Sequence changes in a minibinder against a Virgibacillus oxidoreductase

The starting design is a helical, 75-residue minibinder modelled against an NAD(P)H-dependent oxidoreductase from Virgibacillus. All structures and binding effects here are computed, and only experiments could confirm them.

Target sequence: MKIAVIHGSSRQNGNAEYLAYHAVPKEKATHIHLQDYHIQQIIDERHEVKGFKNVHDDHKELIDLMLRHEIIVFSTPIYWYSLSGPMKTFIDRWSQIMRDPNYAHFRGELKKKKAYLIAVGGDNPTIKGLPLVQQFNYICQFFGMEFAGYVLGQASKPGDIKNNKRALDEAAVLVTEINL

Starting design: MVRKIAFLLKTRFEQHPPNPASPYIERALEVLRRGGPDAVREATALVRRAAENVGDNDLERQQLERIARLLARLL

A model of the two together, with the target as the first chain:
Amino acid sequence: MKIAVIHGSSRQNGNAEYLAYHAVPKEKATHIHLQDYHIQQIIDERHEVKGFKNVHDDHKELIDLMLRHEIIVFSTPIYWYSLSGPMKTFIDRWSQIMRDPNYAHFRGELKKKKAYLIAVGGDNPTIKGLPLVQQFNYICQFFGMEFAGYVLGQASKPGDIKNNKRALDEAAVLVTEINL
Amino acid sequence: MVRKIAFLLKTRFEQHPPNPASPYIERALEVLRRGGPDAVREATALVRRAAENVGDNDLERQQLERIARLLARLL
Repeated sequence: MKIAVIHGSSRQNGNAEYLAYHAVPKEKATHIHLQDYHIQQIIDERHEVKGFKNVHDDHKELIDLMLRHEIIVFSTPIYWYSLSGPMKTFIDRWSQIMRDPNYAHFRGELKKKKAYLIAVGGDNPTIKGLPLVQQFNYICQFFGMEFAGYVLGQASKPGDIKNNKRALDEAAVLVTEINL
Repeated sequence: MVRKIAFLLKTRFEQHPPNPASPYIERALEVLRRGGPDAVREATALVRRAAENVGDNDLERQQLERIARLLARLL
């Protein structure tokens, strides 16, 4: 069973990235670091006569890579109680993909997948991260992806997550296809 | 396996304020901690009852139903 980890971190070696490696051994997943790619913000052209203009960036390459996996782990810092900018930009562009004639299979493939969320923030995320979890749940519901589990980790400074035993323990059992 | 599933259940319980599902979750955790030949079967039934009692919380219900399925695979 193929696993992809999509990292929305805006910095290298962040707490959310570390927690994701703890949940899924680095060698057991394809890792996609969104900050390493060019993904243009959505320009919502769905109601234009010609629809969405073609965008020459890395988004379709990353969609194709994601679709080859059965389990998708979304790893993000919590910025303003929500997904990071890179992660939100990546997902916003799904509005364009689902309307692309070359991606008629997009929704059908997402329906087969299990999604996990790993989110790390400094402001009491076990409570204040719950709106993000529900927002992500609605995204999964829309596409028919099984939202299989999540971890909300408390960490502020780089490296703090290593000292958060509860978050590490939760991550270690999160992806049941590895652990069960 | 049982310990890992019990931990998943515990983390879900701790993240939500008390609701009508809470007594079933507490009993399931106690049953799993005590152990014994019927522990998994009894806990599975209790987690399913918890899921029936979460009201309008679709996310909590989904997570509880998943945990019940994980327990049931051990039977």

The binder docks through helices 1 and 4. Helix 1 lies along the target helix bearing Asp169, Glu170 and Val173, and reaches target Tyr150 with Arg12 and Gln15. On helix 4, Leu59 rests against target Val133, Asn137 and Phe147, while Gln63, Arg66 and Arg69 meet the target loop from Glu146 to Ala148. Each design modifies the incumbent, the best binder so far, and is compared with it.

The first design carries p.Phe7Gln in helix 1, and predicted binding is much stronger. Phe7 lies against target Asp169, Glu170 and Val173, whereas Gln7 leans on target Arg166. Binder Lys4 and Leu8 take up the contacts with Asp169 and Glu170, although helix 4 loses its salt bridges to target Glu146. A polar amide plausibly suits this charged surface better than an aromatic ring. This design becomes the incumbent.

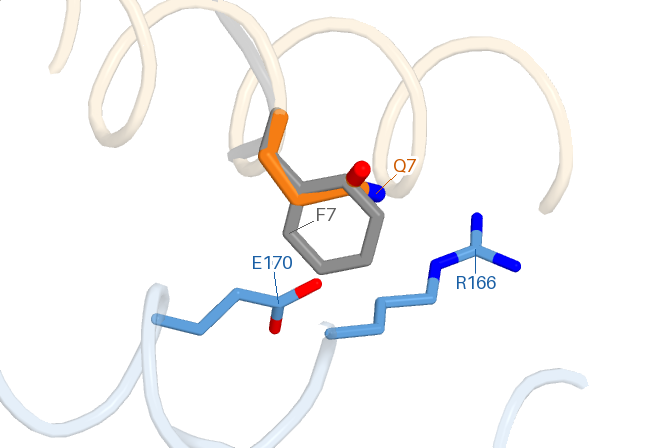
The p.Phe7Gln change near target Arg166 and Glu170, with the old side chain gray, the new one orange and target residues blue. Only one of the repeated predictions is pictured each time, with dashes for its possible hydrogen bonds; some don't hold up in repeat predictions, and the text doesn't count them.

Also in helix 1, p.Lys10Leu is predicted to diminish binding sharply. Lys10 only grazes target Arg166, and Leu10 has no lasting contact. The binder shifts, and its Lys4 leaves target Asp169, Ala172 and Val173. The small contact lost at position 10 does not explain so large an effect. Lys10 stays.

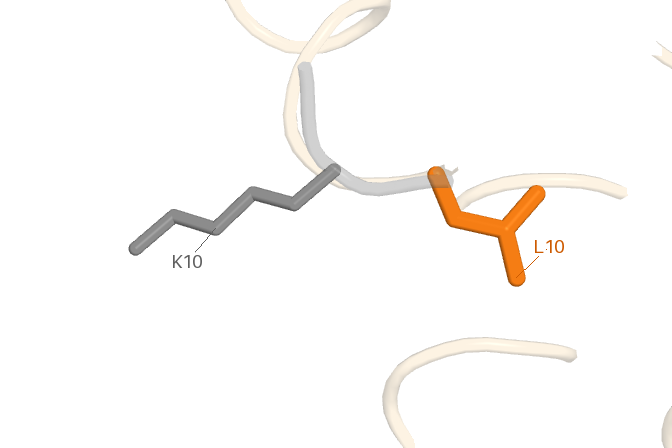
The p.Lys10Leu change, with no target residue near enough to draw.

With p.Arg12Leu and p.Glu14Asp together, predicted affinity is lower. Binder Arg12 packs against target Tyr150 and hydrogen-bonds to its backbone, but leucine has no side-chain donor and merely brushes the ring. The shorter Asp14 loses the salt bridge that Glu14 makes with target Arg166, and binder Thr11 loses its hydrogen bond to the same arginine. Either change could be responsible, and neither is kept.

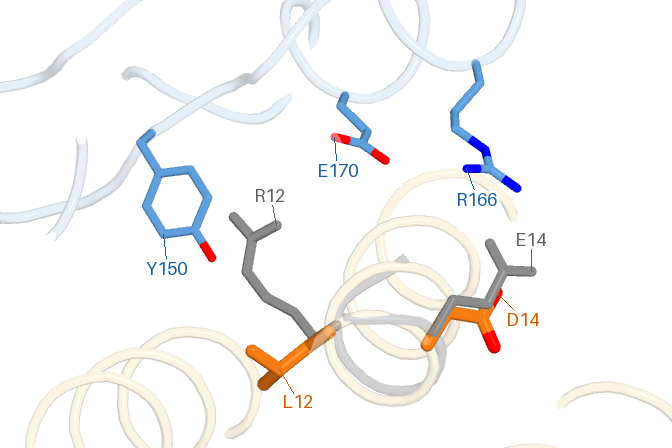
The p.Arg12Leu and p.Glu14Asp changes with target Tyr150, Arg166 and Glu170.

In helix 4, the pairing of p.Leu59Arg and p.Arg66Phe is computed to be highly unfavorable. In the incumbent, Leu59 sits on target Val133 and Phe147, while Arg66 lies against target Tyr116 and hydrogen-bonds to the backbone of Ala148 and Leu174. The variant cannot be placed reliably. A charge on a hydrophobic patch and a ring without donors are both plausible causes, and both changes are dropped.

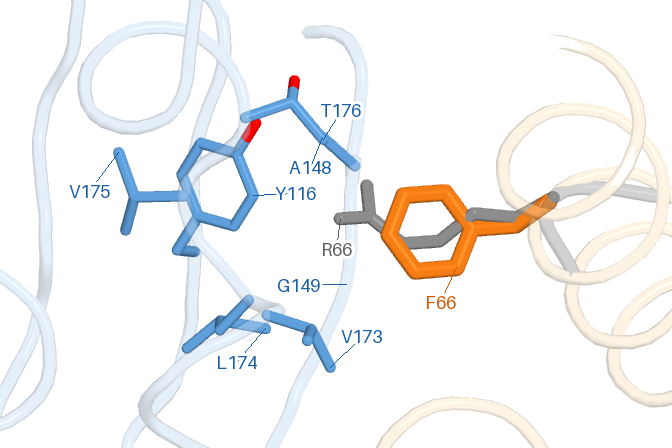
The p.Arg66Phe change, overlaid on the incumbent's pose beside target Tyr116, Ala148 and Leu174.

Combining p.Leu8Asp with p.Arg66Leu makes predicted binding much weaker, and no dependable binding mode emerges. Binder Leu8 packs against target Glu170, so aspartate there would probably face repulsion. Leucine at binder position 66 also cannot reproduce arginine's hydrogen bonds. This design does not separate the two effects, and the incumbent stands.

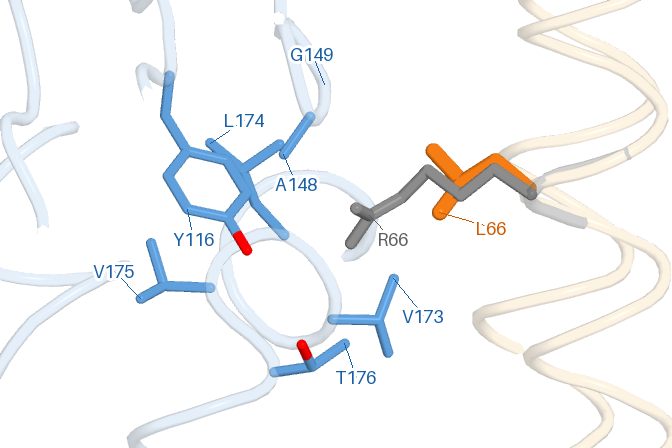
The p.Arg66Leu change, overlaid on the incumbent's pose near target Tyr116, Ala148 and Leu174.

On its own, p.Arg12Val is predicted to diminish binding. The short valine gives up both the packing and the backbone hydrogen bond at target Tyr150. Binder Gln63 gains a hydrogen bond to that tyrosine, but helix 4 loses the contacts of Leu59 with target Phe147 and Arg66 with target Ala148. Taken with the earlier leucine, this suggests that position 12 needs reach and a donor. Arg12 is retained.

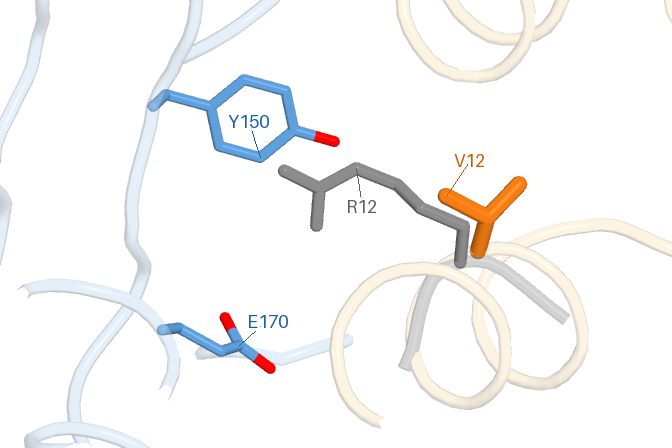
The p.Arg12Val change with target Tyr150 and Glu170.

Predicted affinity is far lower with p.Gln15Glu, whose docking becomes uncertain. In the incumbent, Gln15 packs against target Thr126 and Leu130 and hydrogen-bonds to the Thr126 backbone and to Tyr150. Glutamate has nearly the same shape, but replaces the amide donor with a negative charge. That charge is probably costly beside backbone oxygen and nonpolar side chains, and Gln15 stays.

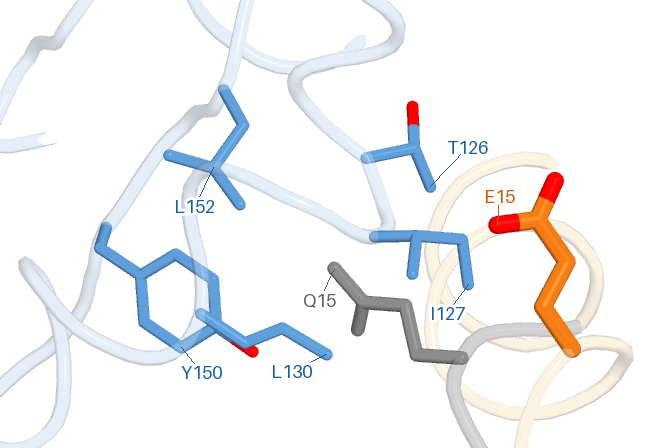
The p.Gln15Glu change among target Thr126, Leu130 and Tyr150.

The next design joins p.Lys10Leu to p.Leu59Glu and is computed to be strongly unfavorable. It settles into no trustworthy pose. Glu59 would bring a carboxylate to the hydrophobic patch of target Val133 and Phe147, but p.Lys10Leu is already damaging alone, so the glutamate's share is unknown. Neither change carries forward.

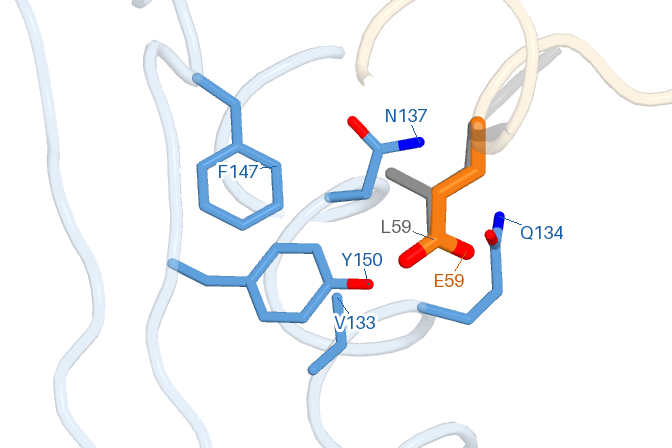
The p.Leu59Glu change, overlaid on the incumbent's pose by target Val133 and Phe147.

Introducing p.Gln7Met and p.Thr11Ile into helix 1 leaves predicted binding far weaker. Met7 loses the contact that Gln7 makes with target Arg166. Ile11 still packs against target Glu170, but lacks the hydroxyl with which Thr11 hydrogen-bonds to both Arg166 and Glu170. New salt bridges elsewhere do not compensate. This charged part of the target seems to prefer polar partners, though the two changes cannot be weighed separately. Both are discarded.

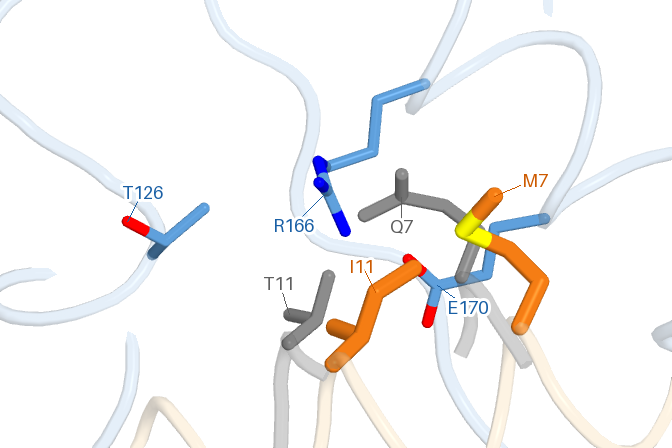
The p.Gln7Met and p.Thr11Ile changes near target Arg166 and Glu170.

Together, p.Glu14Gln and p.Arg66Gln are predicted to diminish binding greatly. Neutral Gln14 forfeits the salt bridge to target Arg166, and Gln66 only skims target Ala148 and Gly149, without arginine's backbone hydrogen bonds. The binder moves, and its Thr11 separates from target Glu170. Both helices lose polar anchors, so either change may matter. The incumbent is unchanged.

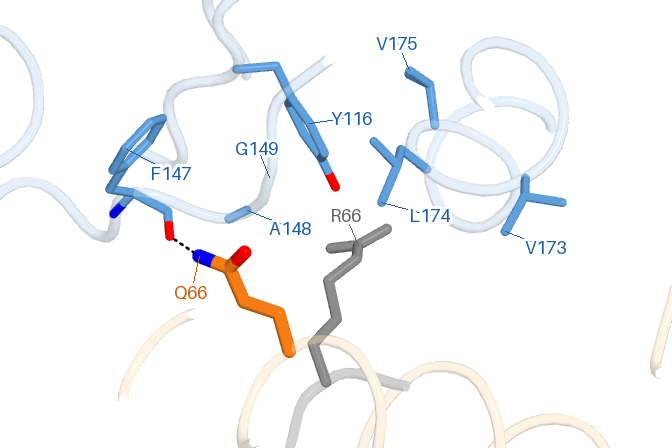
The p.Arg66Gln change with target Tyr116, Ala148, Gly149 and Leu174.

Taken alone, p.Arg66Leu is computed to be unfavorable. Leu66 makes only glancing contact with target Ala148, Gly149 and Glu177, and the hydrogen bonds to the target backbone disappear, probably leaving those polar groups without a partner. The penalty is smaller than when p.Leu8Asp accompanies it, which implies that Asp8 adds harm in that pair. The leucine is not adopted.

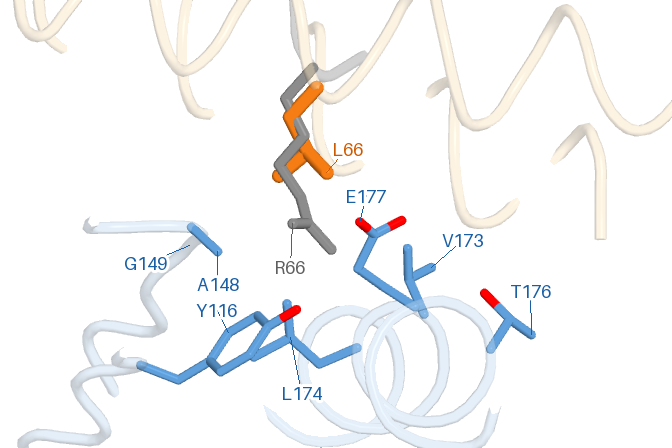
The p.Arg66Leu change near target Ala148, Gly149 and Glu177.

With p.Lys10Met, predicted affinity is essentially unchanged. Met10 gives up lysine's faint touch on target Arg166 and finds no regular partner. The positive charge therefore seems dispensable, and the earlier penalty may be particular to the branched leucine, although the contacts do not show why. The incumbent keeps Lys10.

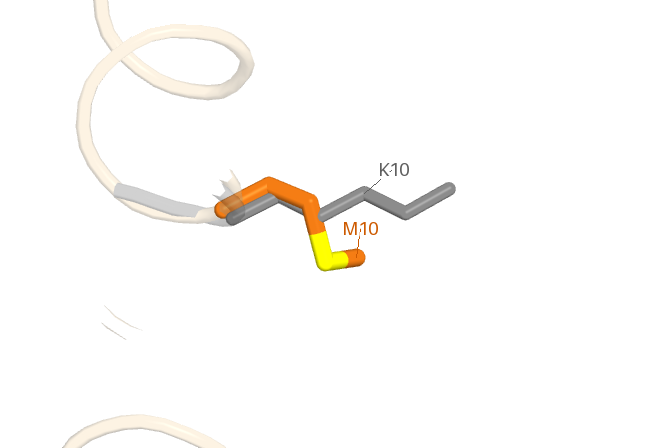
The p.Lys10Met change, with no target residue within drawing range.

For p.Leu59Asn with p.Gln63Pro, predicted binding is much weaker, and the binder's placement is unresolved. Asparagine offers little hydrophobic surface to target Val133 and Phe147. Proline replaces a glutamine that packs against target Tyr150, and may also kink helix 4. Either could undo the interface, and both are set aside.

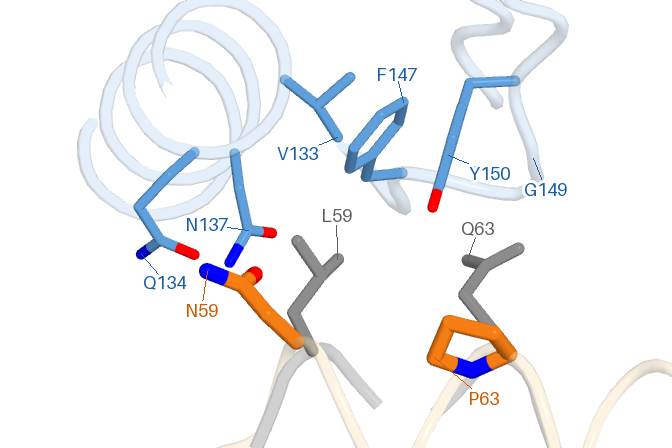
The p.Leu59Asn and p.Gln63Pro changes, overlaid on the incumbent's pose near target Val133, Phe147 and Tyr150.

The single change p.Leu59Met gives lower predicted affinity. Met59 keeps leucine's contacts with target Val133 and Phe147 and adds Asn137, so lost contacts do not account for the result. The compact, less flexible leucine may simply fit this patch better, and it remains in place.

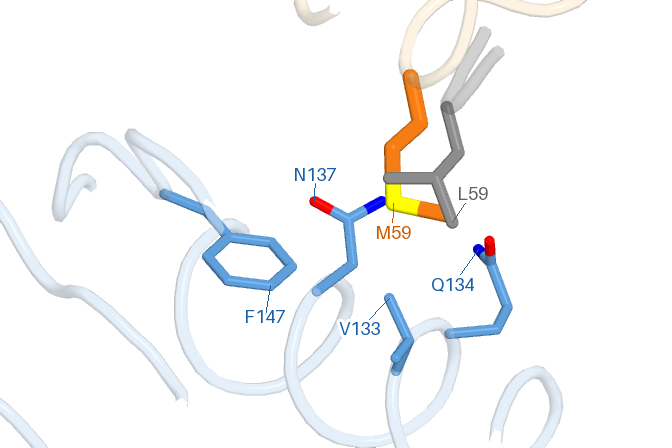
The p.Leu59Met change against target Val133, Asn137 and Phe147.

The combination of p.Arg41Pro and p.Arg66Ser is predicted to boost binding. Position 41, in helix 3, has no persistent target contact as either residue. Ser66 gives up target Tyr116 and Leu174 but keeps the hydrogen bond to the Ala148 backbone, which Leu66 and Gln66 lack. Binder Gln15 gains packing on target Tyr150, Leu59 reaches target Gln134, and Gln62 hydrogen-bonds to target Asn137. A small hydroxyl-bearing side chain may let helix 4 seat better, but an indirect effect of the proline cannot be excluded. Both changes are kept.

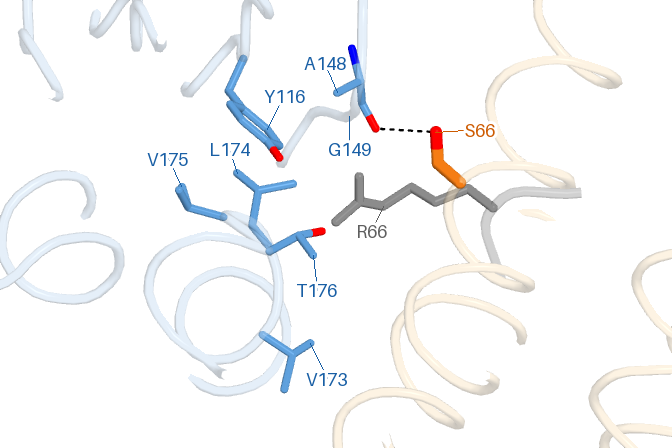
The p.Arg66Ser change with target Tyr116, Ala148 and Leu174.

This design is the best overall, carrying p.Phe7Gln, p.Arg41Pro and p.Arg66Ser. Its interface is modelled with confidence, and its predicted binding is far stronger than that of the starting design.

Final design: MVRKIAQLLKTRFEQHPPNPASPYIERALEVLRRGGPDAVPEATALVRRAAENVGDNDLERQQLESIARLLARLL

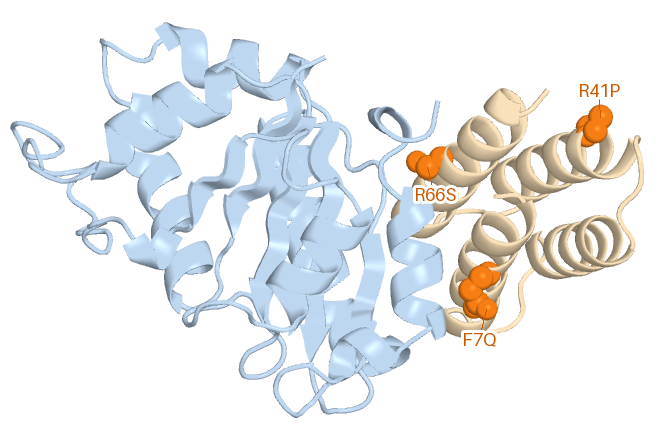
The whole final complex, with the target pale blue, the binder pale orange and the side chains that differ from the start as orange spheres.

Against this target, the predictions favor a helix 1 that meets target Arg166 and Glu170 with polar groups: glutamine at binder position 7, a hydroxyl at 11 and a long acidic side chain at 14, with leucine packing alongside at 8. Around target Tyr150 and Thr126, they favor long hydrogen-bond donors, namely binder Arg12 and Gln15. On helix 4, they favor Leu59 on the patch formed by target Val133 and Phe147, and a residue at 66 that hydrogen-bonds to the target Ala148 backbone, as serine does in the company of Pro41.

The single changes argue against phenylalanine at binder position 7, leucine at 10 or 66, valine at 12, glutamate at 15 and methionine at 59. The evidence for Thr11 and Glu14, and against an acid at 8, charged or polar residues at 59 and proline at 63, comes from paired changes and is less certain.